Mutating an antibody against a DUF309 protein

The target is a DUF309 domain-containing protein from Bellilinea caldifistulae: MEQSRYGKLHPQAGIGIELFNKGEYFEAHEALELAWREEPGPVREFYRGILQIGVAYHHILNGNYRGAVKMFNRAKKWLAAYPAFYRGVNLAQLKDDALQAEKRLIELGMENIHQFERDLLKPILLEGTPE

The starting antibody Fv, with VH and VL each numbered sequentially: VH: QVQLVESGGGLVQPGGSLRLSCAASGLPISFYQMNWVRQAPGKGLEWVSVINVGGQTFYADSVKGRFTISRHNSKNTLYLEMNSLRPEDTAVYYCARLSGGIYKGLAVWGQGTTVTVSS VL: DIQLTQSPSSLSASVGDRVTITCQASQDVSKYLNWYQQKPGKAPKLLIYDANKLETGVPSRFSASGSGTDFTFTISSLQPEDIATYYCQHDYNRPYNPYTFGGGTKVEIK

Backbone model:
Amino acid sequence: MEQSRYGKLHPQAGIGIELFNKGEYFEAHEALELAWREEPGPVREFYRGILQIGVAYHHILNGNYRGAVKMFNRAKKWLAAYPAFYRGVNLAQLKDDALQAEKRLIELGMENIHQFERDLLKPILLEGTPE
Amino acid sequence: QVQLVESGGGLVQPGGSLRLSCAASGLPISFYQMNWVRQAPGKGLEWVSVINVGGQTFYADSVKGRFTISRHNSKNTLYLEMNSLRPEDTAVYYCARLSGGIYKGLAVWGQGTTVTVSS
Amino acid sequence: DIQLTQSPSSLSASVGDRVTITCQASQDVSKYLNWYQQKPGKAPKLLIYDANKLETGVPSRFSASGSGTDFTFTISSLQPEDIATYYCQHDYNRPYNPYTFGGGTKVEIK
């Protein structure tokens, strides 16, 4: 329980989350994909779920409606297996933020994707390791 | 390193046509919204056109119906087809790309290609 | 269409002076306003995005503020290499005219 909540992330996943939080979503996905490729353990698909949210956000900001919807759906599948707080990440908040972004995207539709409000693309919240 | 290089500018008579190219390297342009921005001699910057990843295109009123933005993904190249050219289309034409996202500004610019429309 | 009006259109100042440029939008653009520097013969360079956020590598003497319709760009201590034309630009309104630039402000050294 505590080890899964406060366990370490691959170094590239940490870099990926920093890039994600700067709005550099394509670069974040590259770092998280490296972490995913190098991870043999249970955290592997956690990285895939996060990178797919990042790719969805990238697609929104670049006008790819179908790509964004597809990535939101894929990310839900991978992240469903993980607890609300995992490896120092507030996953519950990330999933809720992604759901709200997806709802707004669908409301706008493909024709109006360029009107998406950037502030709905929230940073990933890290809770840190207790000292 | 992301780099954008424009080409295809030149001297053309009014009513003529040109096709500008913007060759990209370092990242696929198929993942980014791509823009053309121009600057007439001694004047400010004017946004011209955008193509998003989903294929939607938008144009400034001054060029609508005369200019067509497009891209070729396997060549990683953005295009601007300019028809029915006018003297007021004389400008340096830049291609430009967002850095990471739509509301982070135009962070990657080419060096521009010059179009002169003169009789 | 959203119009951006920059003031002044040009200015001259001494090295070390504080320089202030304003940009006024005809409609509310929230915080979605960017600032660019263009040196003679060069492509524009993004300095500030999202009204007040510095792009990576931009010196801290550059700053900006504002939201809605009124925006300010400041150089706290003008340097010789800051000779350029500065542009504001919004990326708010869709689908009509998604990117509009201000008219520019030319900054020169006395």
């Amino acid at each position: 329980m505590e080890q899964s909540r406060y366990g370490k992330l691959h170094p590239q996943a940490g870099i990926g989350i920093e890039l994600f939080n700067k709005g550099e979503y394509f670069e974040a996905h590259e770092a998280l994909e490296l972490a995913w490729r190098e991870e043999p353990g249970p955290v592997r698909e956690f990285y895939r779920g996060i990178l797919q949210i990042g790719v969805a956000y990238h697609h929104i900001l670049n006008g790819n409606y179908r790509g964004a919807v597809k990535m939101f759906n894929r990310a839900k599948k991978w992240l469903a297996a993980y607890p609300a707080f995992y490896r120092g990440v507030n996953l519950a908040q990330l999933k809720d933020d992604a759901l709200q972004a997806e709802k707004r995207l669908i409301e706008l539709g493909m024709e109006n994707i360029h009107q998406f409000e950037r502030d709905l693309l929230k940073p990933i919240l890290l809770e840190g390791t207790p000292e | 390193q992301v780099q954008l290089v424009e080409s295809g500018g030149g001297l053309v008579q009014p009513g003529g046509s040109l096709r500008l190219s913007c060759a990209a390297s370092g990242l696929p342009i198929s993942f980014y919204q791509m823009n053309w921005v121009r600057q007439a001699p001694g004047k400010g910057l004017e946004w011209v056109s955008v193509i998003n990843v989903g294929g939607q295109t938008f144009y400034a009123d001054s060029v609508k119906g005369r200019f067509t933005i497009s891209r070729h993904n396997s060549k990683n190249t953005l295009y601007l087809e300019m028809n029915s050219l006018r003297p007021e289309d004389t400008a340096v034409y830049y291609c430009a790309r967002l850095s990471g996202g739509i509301y982070k500004g135009l962070a990657v610019w080419g060096q521009g290609t010059t179009v002169t429309v003169s009789s | 269409d959203i119009q951006l009006t920059q003031s002044p259109s040009s200015l001259s100042a001494s090295v070390g002076d504080r320089v202030t440029i304003t940009c006024q939008a005809s409609q509310d653009v929230s915080k979605y306003l960017n600032w660019y520097q263009q040196k003679p013969g060069k492509a524009p360079k993004l300095l500030i995005y999202d009204a007040n956020k510095l792009e990576t590598g931009v010196p801290s003497r550059f700053s900006a503020s504002g939201s809605g319709t009124d925006f300010t760009f400041t150089i706290s201590s003008l340097q010789p290499e800051d000779i350029a034309t500065y542009y504001c630009q919004h990326d708010y309104n869709r689908p009509y005219n998604p990117y509009t630039f201000g008219g520019g402000t030319k900054v020169e050294i006395k």

All structures and effects here are computed rather than measured, with each outcome resting on a model's assessment of the predicted interface.

1. VH leucine 27 goes to serine and VH serine 99 to glycine. Leu27 packs against target Phe26, while Ser99 has no steady contact. The pair seems to hurt predicted binding badly, and the model cannot place the antibody confidently. Losing hydrophobic cover for Phe26 could explain it, as could a floppier CDR-H3.

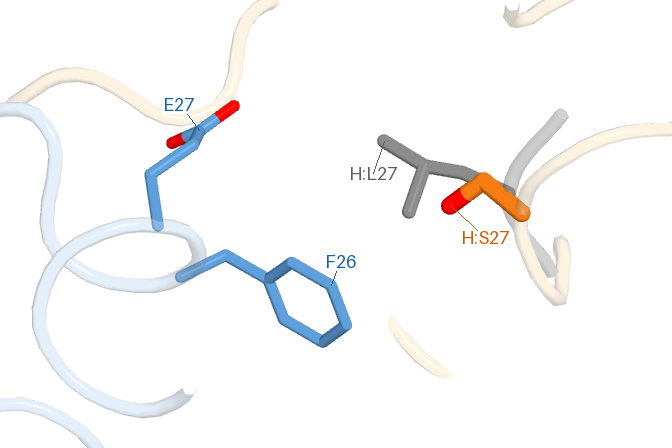
VH leucine 27 to serine near target Phe26 and Glu27, with the old side chain gray, the new one orange and target residues blue. In every panel, a dashed line is a polar contact in that particular model; some don't hold up in repeat predictions, and the text doesn't count them.

2. VH asparagine 52, which rests on target Gly63, becomes leucine, and VL tyrosine 32, which grazes target Arg118 and Asp119, becomes isoleucine. The model suggests that affinity ends up far lower. No reliable pose emerges. Both mutations put branched hydrocarbon where a hydrogen-bonding group was, and either could be responsible.

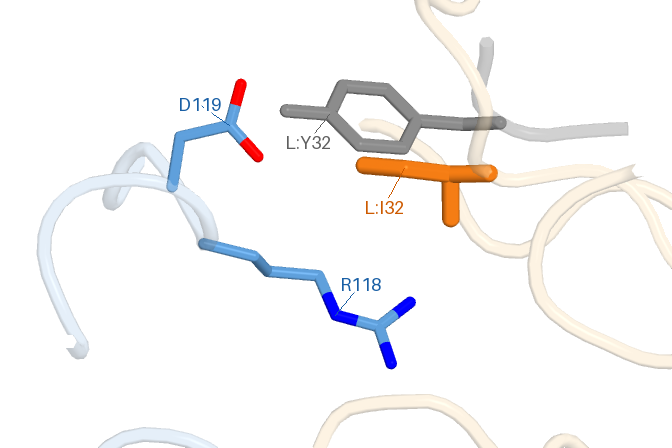
VL tyrosine 32 to isoleucine, with target Arg118 and Asp119.

3. Next come VH valine 53 to threonine and VH glutamine 56 to asparagine. Val53 packs on target Asn62 and Asn64 and shares a backbone hydrogen bond with Asn62, while Gln56 bonds to the backbone of target Glu111. In silico, these mutations should lower affinity sharply. The pose is again uncertain. Threonine's hydroxyl may suit the site poorly, or the shorter asparagine may fail to reach its partner.

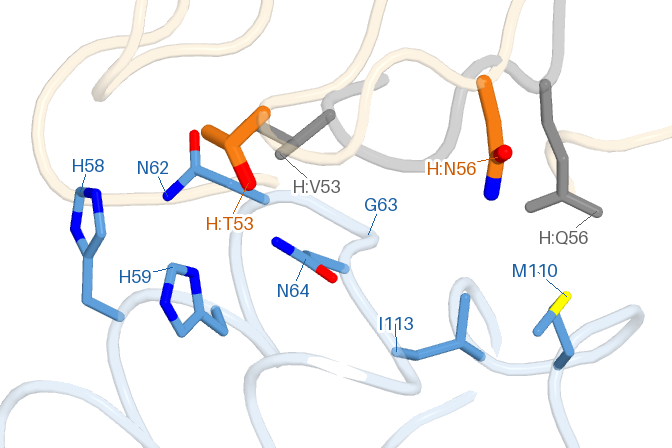
VH valine 53 to threonine and glutamine 56 to asparagine, with target residues including Asn62, Gly63, Asn64 and Met110.

4. VH phenylalanine 58, which lies against target His114, changes to leucine. After this mutation, the antibody shows a large predicted loss in affinity relative to the template. It has no dependable pose. Leucine is still hydrophobic, so the histidine probably needs the broad, flat face of a ring.

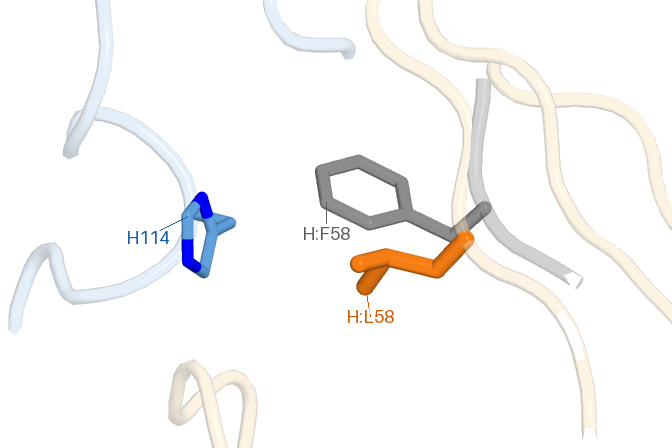
VH phenylalanine 58 to leucine, with target His114.

5. VL aspartate 50 and VL arginine 94 both become asparagine. Asp50 forms a salt bridge with target Arg118, and Arg94 brushes target His114. Swap these in and the mutant is predicted to bind much like the template, which stays unchanged. Asn50 loses the bridge and Asn94 still only brushes His114. That bridge looks dispensable, perhaps because water competes for exposed charges.

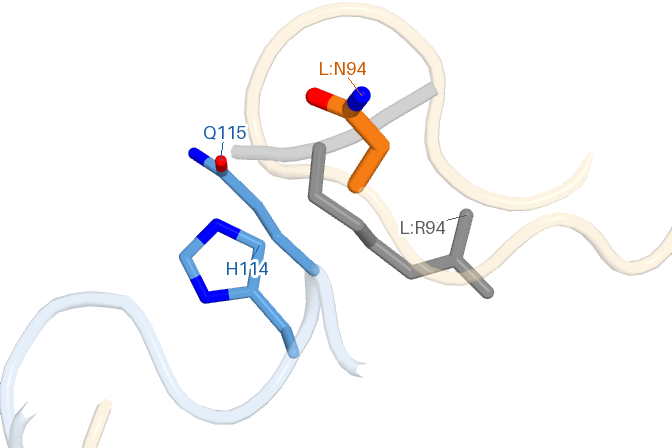
VL arginine 94 to asparagine, with target His114 and Gln115.

6. This mutant takes VH phenylalanine 31 to leucine and VL proline 98 to phenylalanine. Phe31 packs on target Phe26 and hydrogen-bonds through its backbone to target His58, while Pro98 makes no lasting contact. What the pair does is boost predicted binding, so it becomes the template. Leu31 keeps both contacts, and Phe98 now packs on target His114. A second ring at that histidine is a plausible reason, though neither mutation is tested alone.

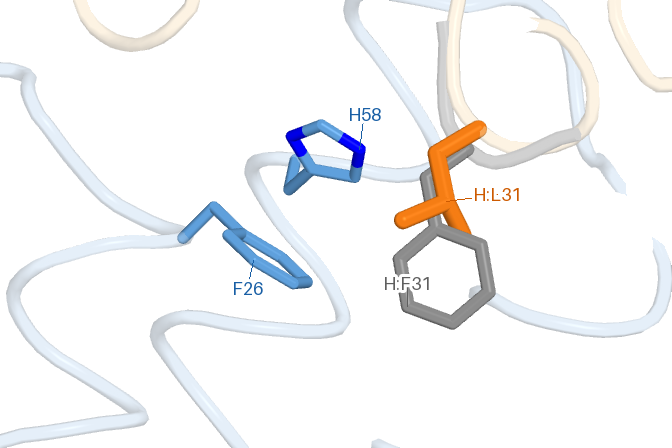
VH phenylalanine 31 to leucine, with target Phe26 and His58.

7. VH glycine 100, with no steady contact, goes to glutamine, and VL serine 30, at the fringe of target Asp119, goes to glycine. These seem to do serious harm to predicted binding. Gln100 only skims target Glu27, and Gly30 makes no steady contact. The contacts explain little, though CDR-H3 may need glycine's small size or flexibility.

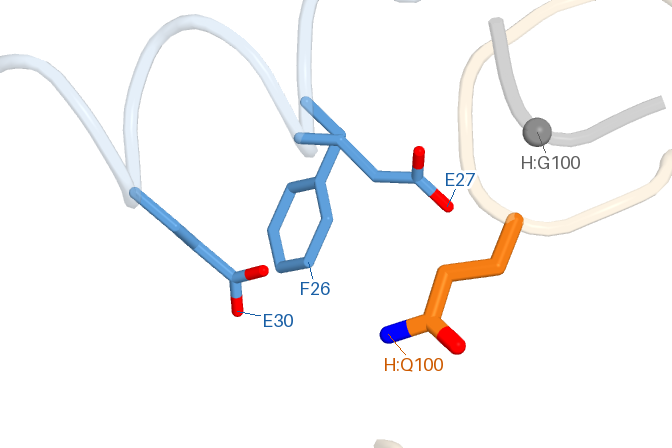
VH glycine 100 to glutamine, with target Phe26, Glu27 and Glu30.

8. VL lysine 31 becomes asparagine and VL tyrosine 32 becomes glycine. In the current template, Lys31 has no steady contact, but Tyr32 packs on target Arg118 and bonds to its backbone. The model suggests lower affinity than before. Neither new residue engages the target, and VL Asn93 stops packing on target His114. Removing the tyrosine ring from Arg118 is the likelier cause.

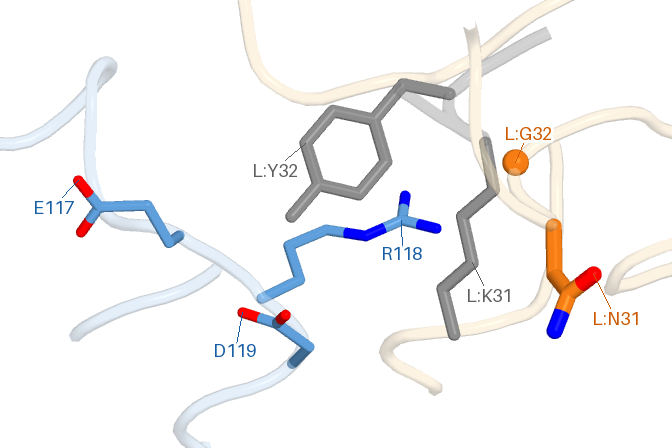
VL tyrosine 32 to glycine and lysine 31 to asparagine, with target Glu117, Arg118 and Asp119.

9. The only mutation here is VH glutamine 33 to methionine, where the backbone hydrogen-bonds to target Asn62. In silico, it should raise affinity, and it joins the template. Met33 keeps the bond and adds packing on Asn62, while VL Arg94 comes to rest on target Glu117. A flexible, nonpolar side chain probably fills this space better than an amide.

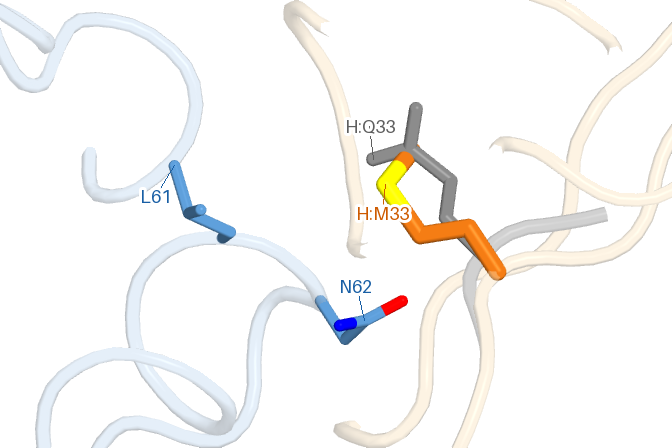
VH glutamine 33 to methionine, with target Leu61 and Asn62.

10. VH isoleucine 102 changes to leucine and VL asparagine 93 to tyrosine. Ile102 packs on target Leu61 and shares a backbone bond with it, while Asn93 packs on target His114 and bonds to its backbone. Afterward, the antibody shows a predicted gain in affinity, and both mutations are kept.

Leu102 moves its backbone bond to target Gly23 and packs on that residue and target Leu61, Arg118 and Leu121. Tyr93 gives up the hydrogen bond but stays against His114. At Arg118, a backbone bond with VL Asp91 appears and the VL Asp50 salt bridge disappears. Leucine's wider reach and the extra ring could both contribute.

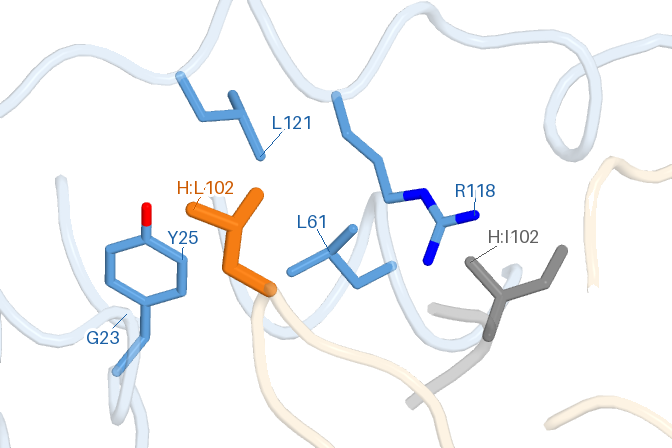
VH isoleucine 102 to leucine, with the old binder laid onto the new pose beside target Gly23, Tyr25, Leu61, Arg118 and Leu121.

11. Three VH mutations come together: asparagine 52 to serine, valine 53 to alanine and glycine 100 to serine. The old residues respectively touch target Gly63, pack on Asn62 and Asn64, and graze His58, Leu61 and Asn62. Swap them in and the result is a weaker predicted binder. Ser52 bonds to the Gly63 backbone and Ser100 to target Glu24, but Ala53 loses Asn64 and VH Leu102 loses target Leu121. The new hydrogen bonds apparently do not make up for the altered fit.

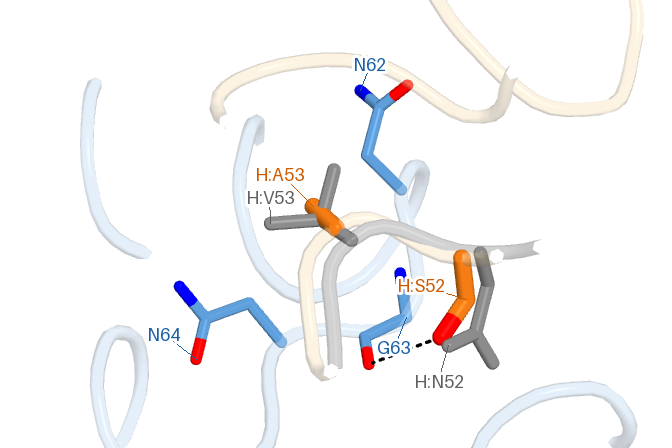
VH valine 53 to alanine and asparagine 52 to serine, with target Asn62, Gly63 and Asn64.

12. VH leucine 31, on target Phe26 and His58, goes to aspartate, and VH phenylalanine 58, on target His114, goes to leucine. What this does is greatly reduce predicted binding. Asp31 leaves Phe26 and barely reaches target His58 and Asn62, Leu58 loses His114, and VH Leu102 and VL Tyr93 also shed packing. A charge probably suits Phe26 poorly, but Leu58 was damaging alone and could account for the drop.

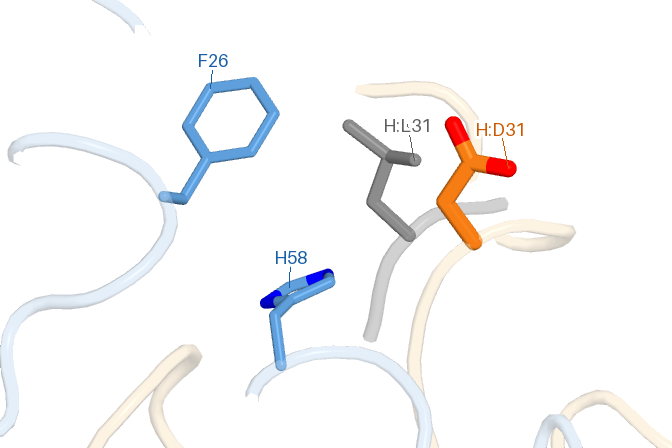
VH leucine 31 to aspartate, with target Phe26 and His58.

13. In VH, leucine 31 returns to phenylalanine, valine 53 goes to alanine and lysine 104 to arginine. Leu31 sits on target Phe26, and Val53 on target Asn62 and Asn64. Lys104 packs on target Leu61 and Arg118 and bonds to the Leu61 backbone. The trio seems to help predicted binding and becomes the template.

Phe31 and Arg104 keep their predecessors' contacts, while Ala53 holds Asn62 but not Asn64. Arginine's flat tip may pack well enough to offset the like charge of nearby Arg118, though the contacts show no clear source for the gain. Ala53 is evidently tolerated, which casts suspicion on the serines in mutant 11.

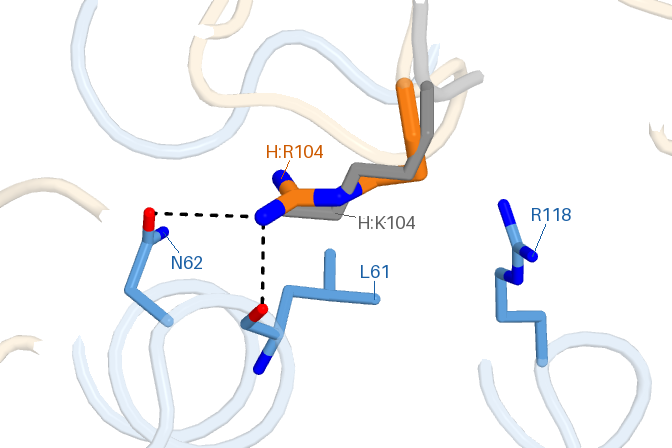
VH lysine 104 to arginine, with target Leu61, Asn62 and Arg118.

14. VH asparagine 52 becomes serine and VL tyrosine 96 becomes glycine. Asn52 packs on target Gly63 and now also hydrogen-bonds to target His114, while Tyr96 has no steady contact. The model suggests that affinity falls. Ser52 bonds to the Gly63 backbone but misses His114, and VH Leu102 shifts from target Gly23 and Arg118 toward His114. Serine may be too short to span both sites, although Gly96 could also loosen CDR-L3.

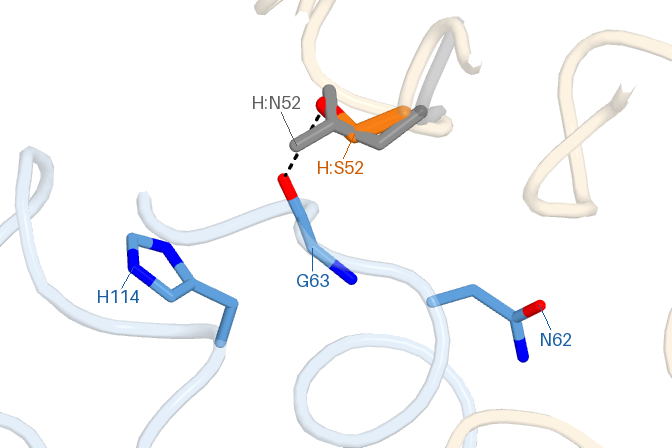
VH asparagine 52 to serine, with target Asn62, Gly63 and His114.

15. VH phenylalanine 31, on target Phe26 and His58, goes back to leucine, and VH tyrosine 103, which just grazes target Lys22, goes to lysine. In silico, the pair should raise affinity, and it is carried forward. Leu31 keeps the same contacts, Lys103 has no steady partner, and VH Leu102 gains packing on target Tyr25. Position 31 has now changed both ways in improved mutants, so the gain may come from CDR-H3 settling differently.

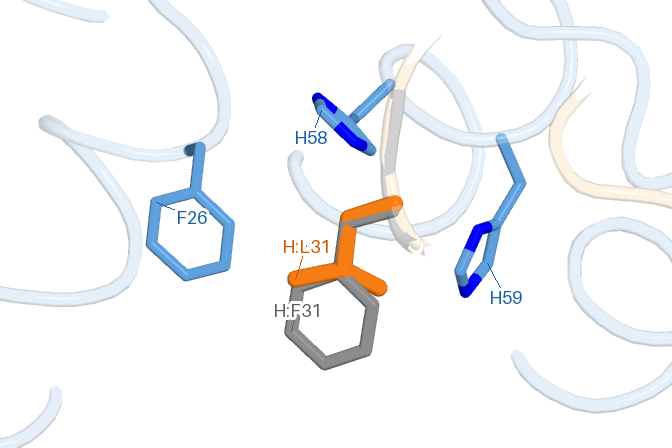
VH phenylalanine 31 to leucine, with target Phe26, His58 and His59.

Mutant 15 is the best overall, with a confidently modelled interface and far better predicted binding than the start. It carries VH Leu31, Met33, Ala53, Leu102, Lys103 and Arg104, plus VL Tyr93 and Phe98.

Its sequence is: VH: QVQLVESGGGLVQPGGSLRLSCAASGLPISLYMMNWVRQAPGKGLEWVSVINAGGQTFYADSVKGRFTISRHNSKNTLYLEMNSLRPEDTAVYYCARLSGGLKRGLAVWGQGTTVTVSS VL: DIQLTQSPSSLSASVGDRVTITCQASQDVSKYLNWYQQKPGKAPKLLIYDANKLETGVPSRFSASGSGTDFTFTISSLQPEDIATYYCQHDYYRPYNFYTFGGGTKVEIK

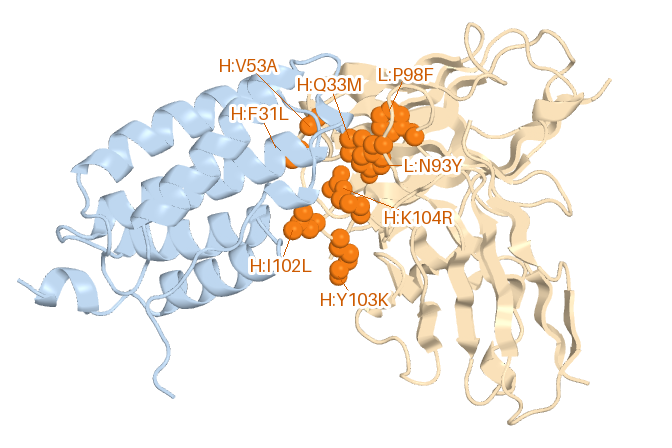
The final complex, with the target pale blue, the antibody pale orange and side chains that differ from the start as orange spheres.

So what does this target want? The predictions favor aromatic rings around its His114, from VH Phe58 and VL Tyr93 and Phe98, with VH Asn52 adding a hydrogen bond. Target Phe26 suits leucine or phenylalanine at VH 31. The Asn62 and Gly63 turn takes backbone bonds from VH 53 and 54, and packing from VH Met33. Target Leu61 and Arg118 are covered by VH Leu102 and Arg104, with VL Tyr32 and Asp91 also holding Arg118.

The clearest thing to avoid is trading the VH Phe58 ring for leucine. With less certainty, since these mutations came in combinations, the predictions also disfavor polar or charged residues facing target Phe26, replacing VH Asn52 or VL Tyr32, and adding a side chain at VH Gly100.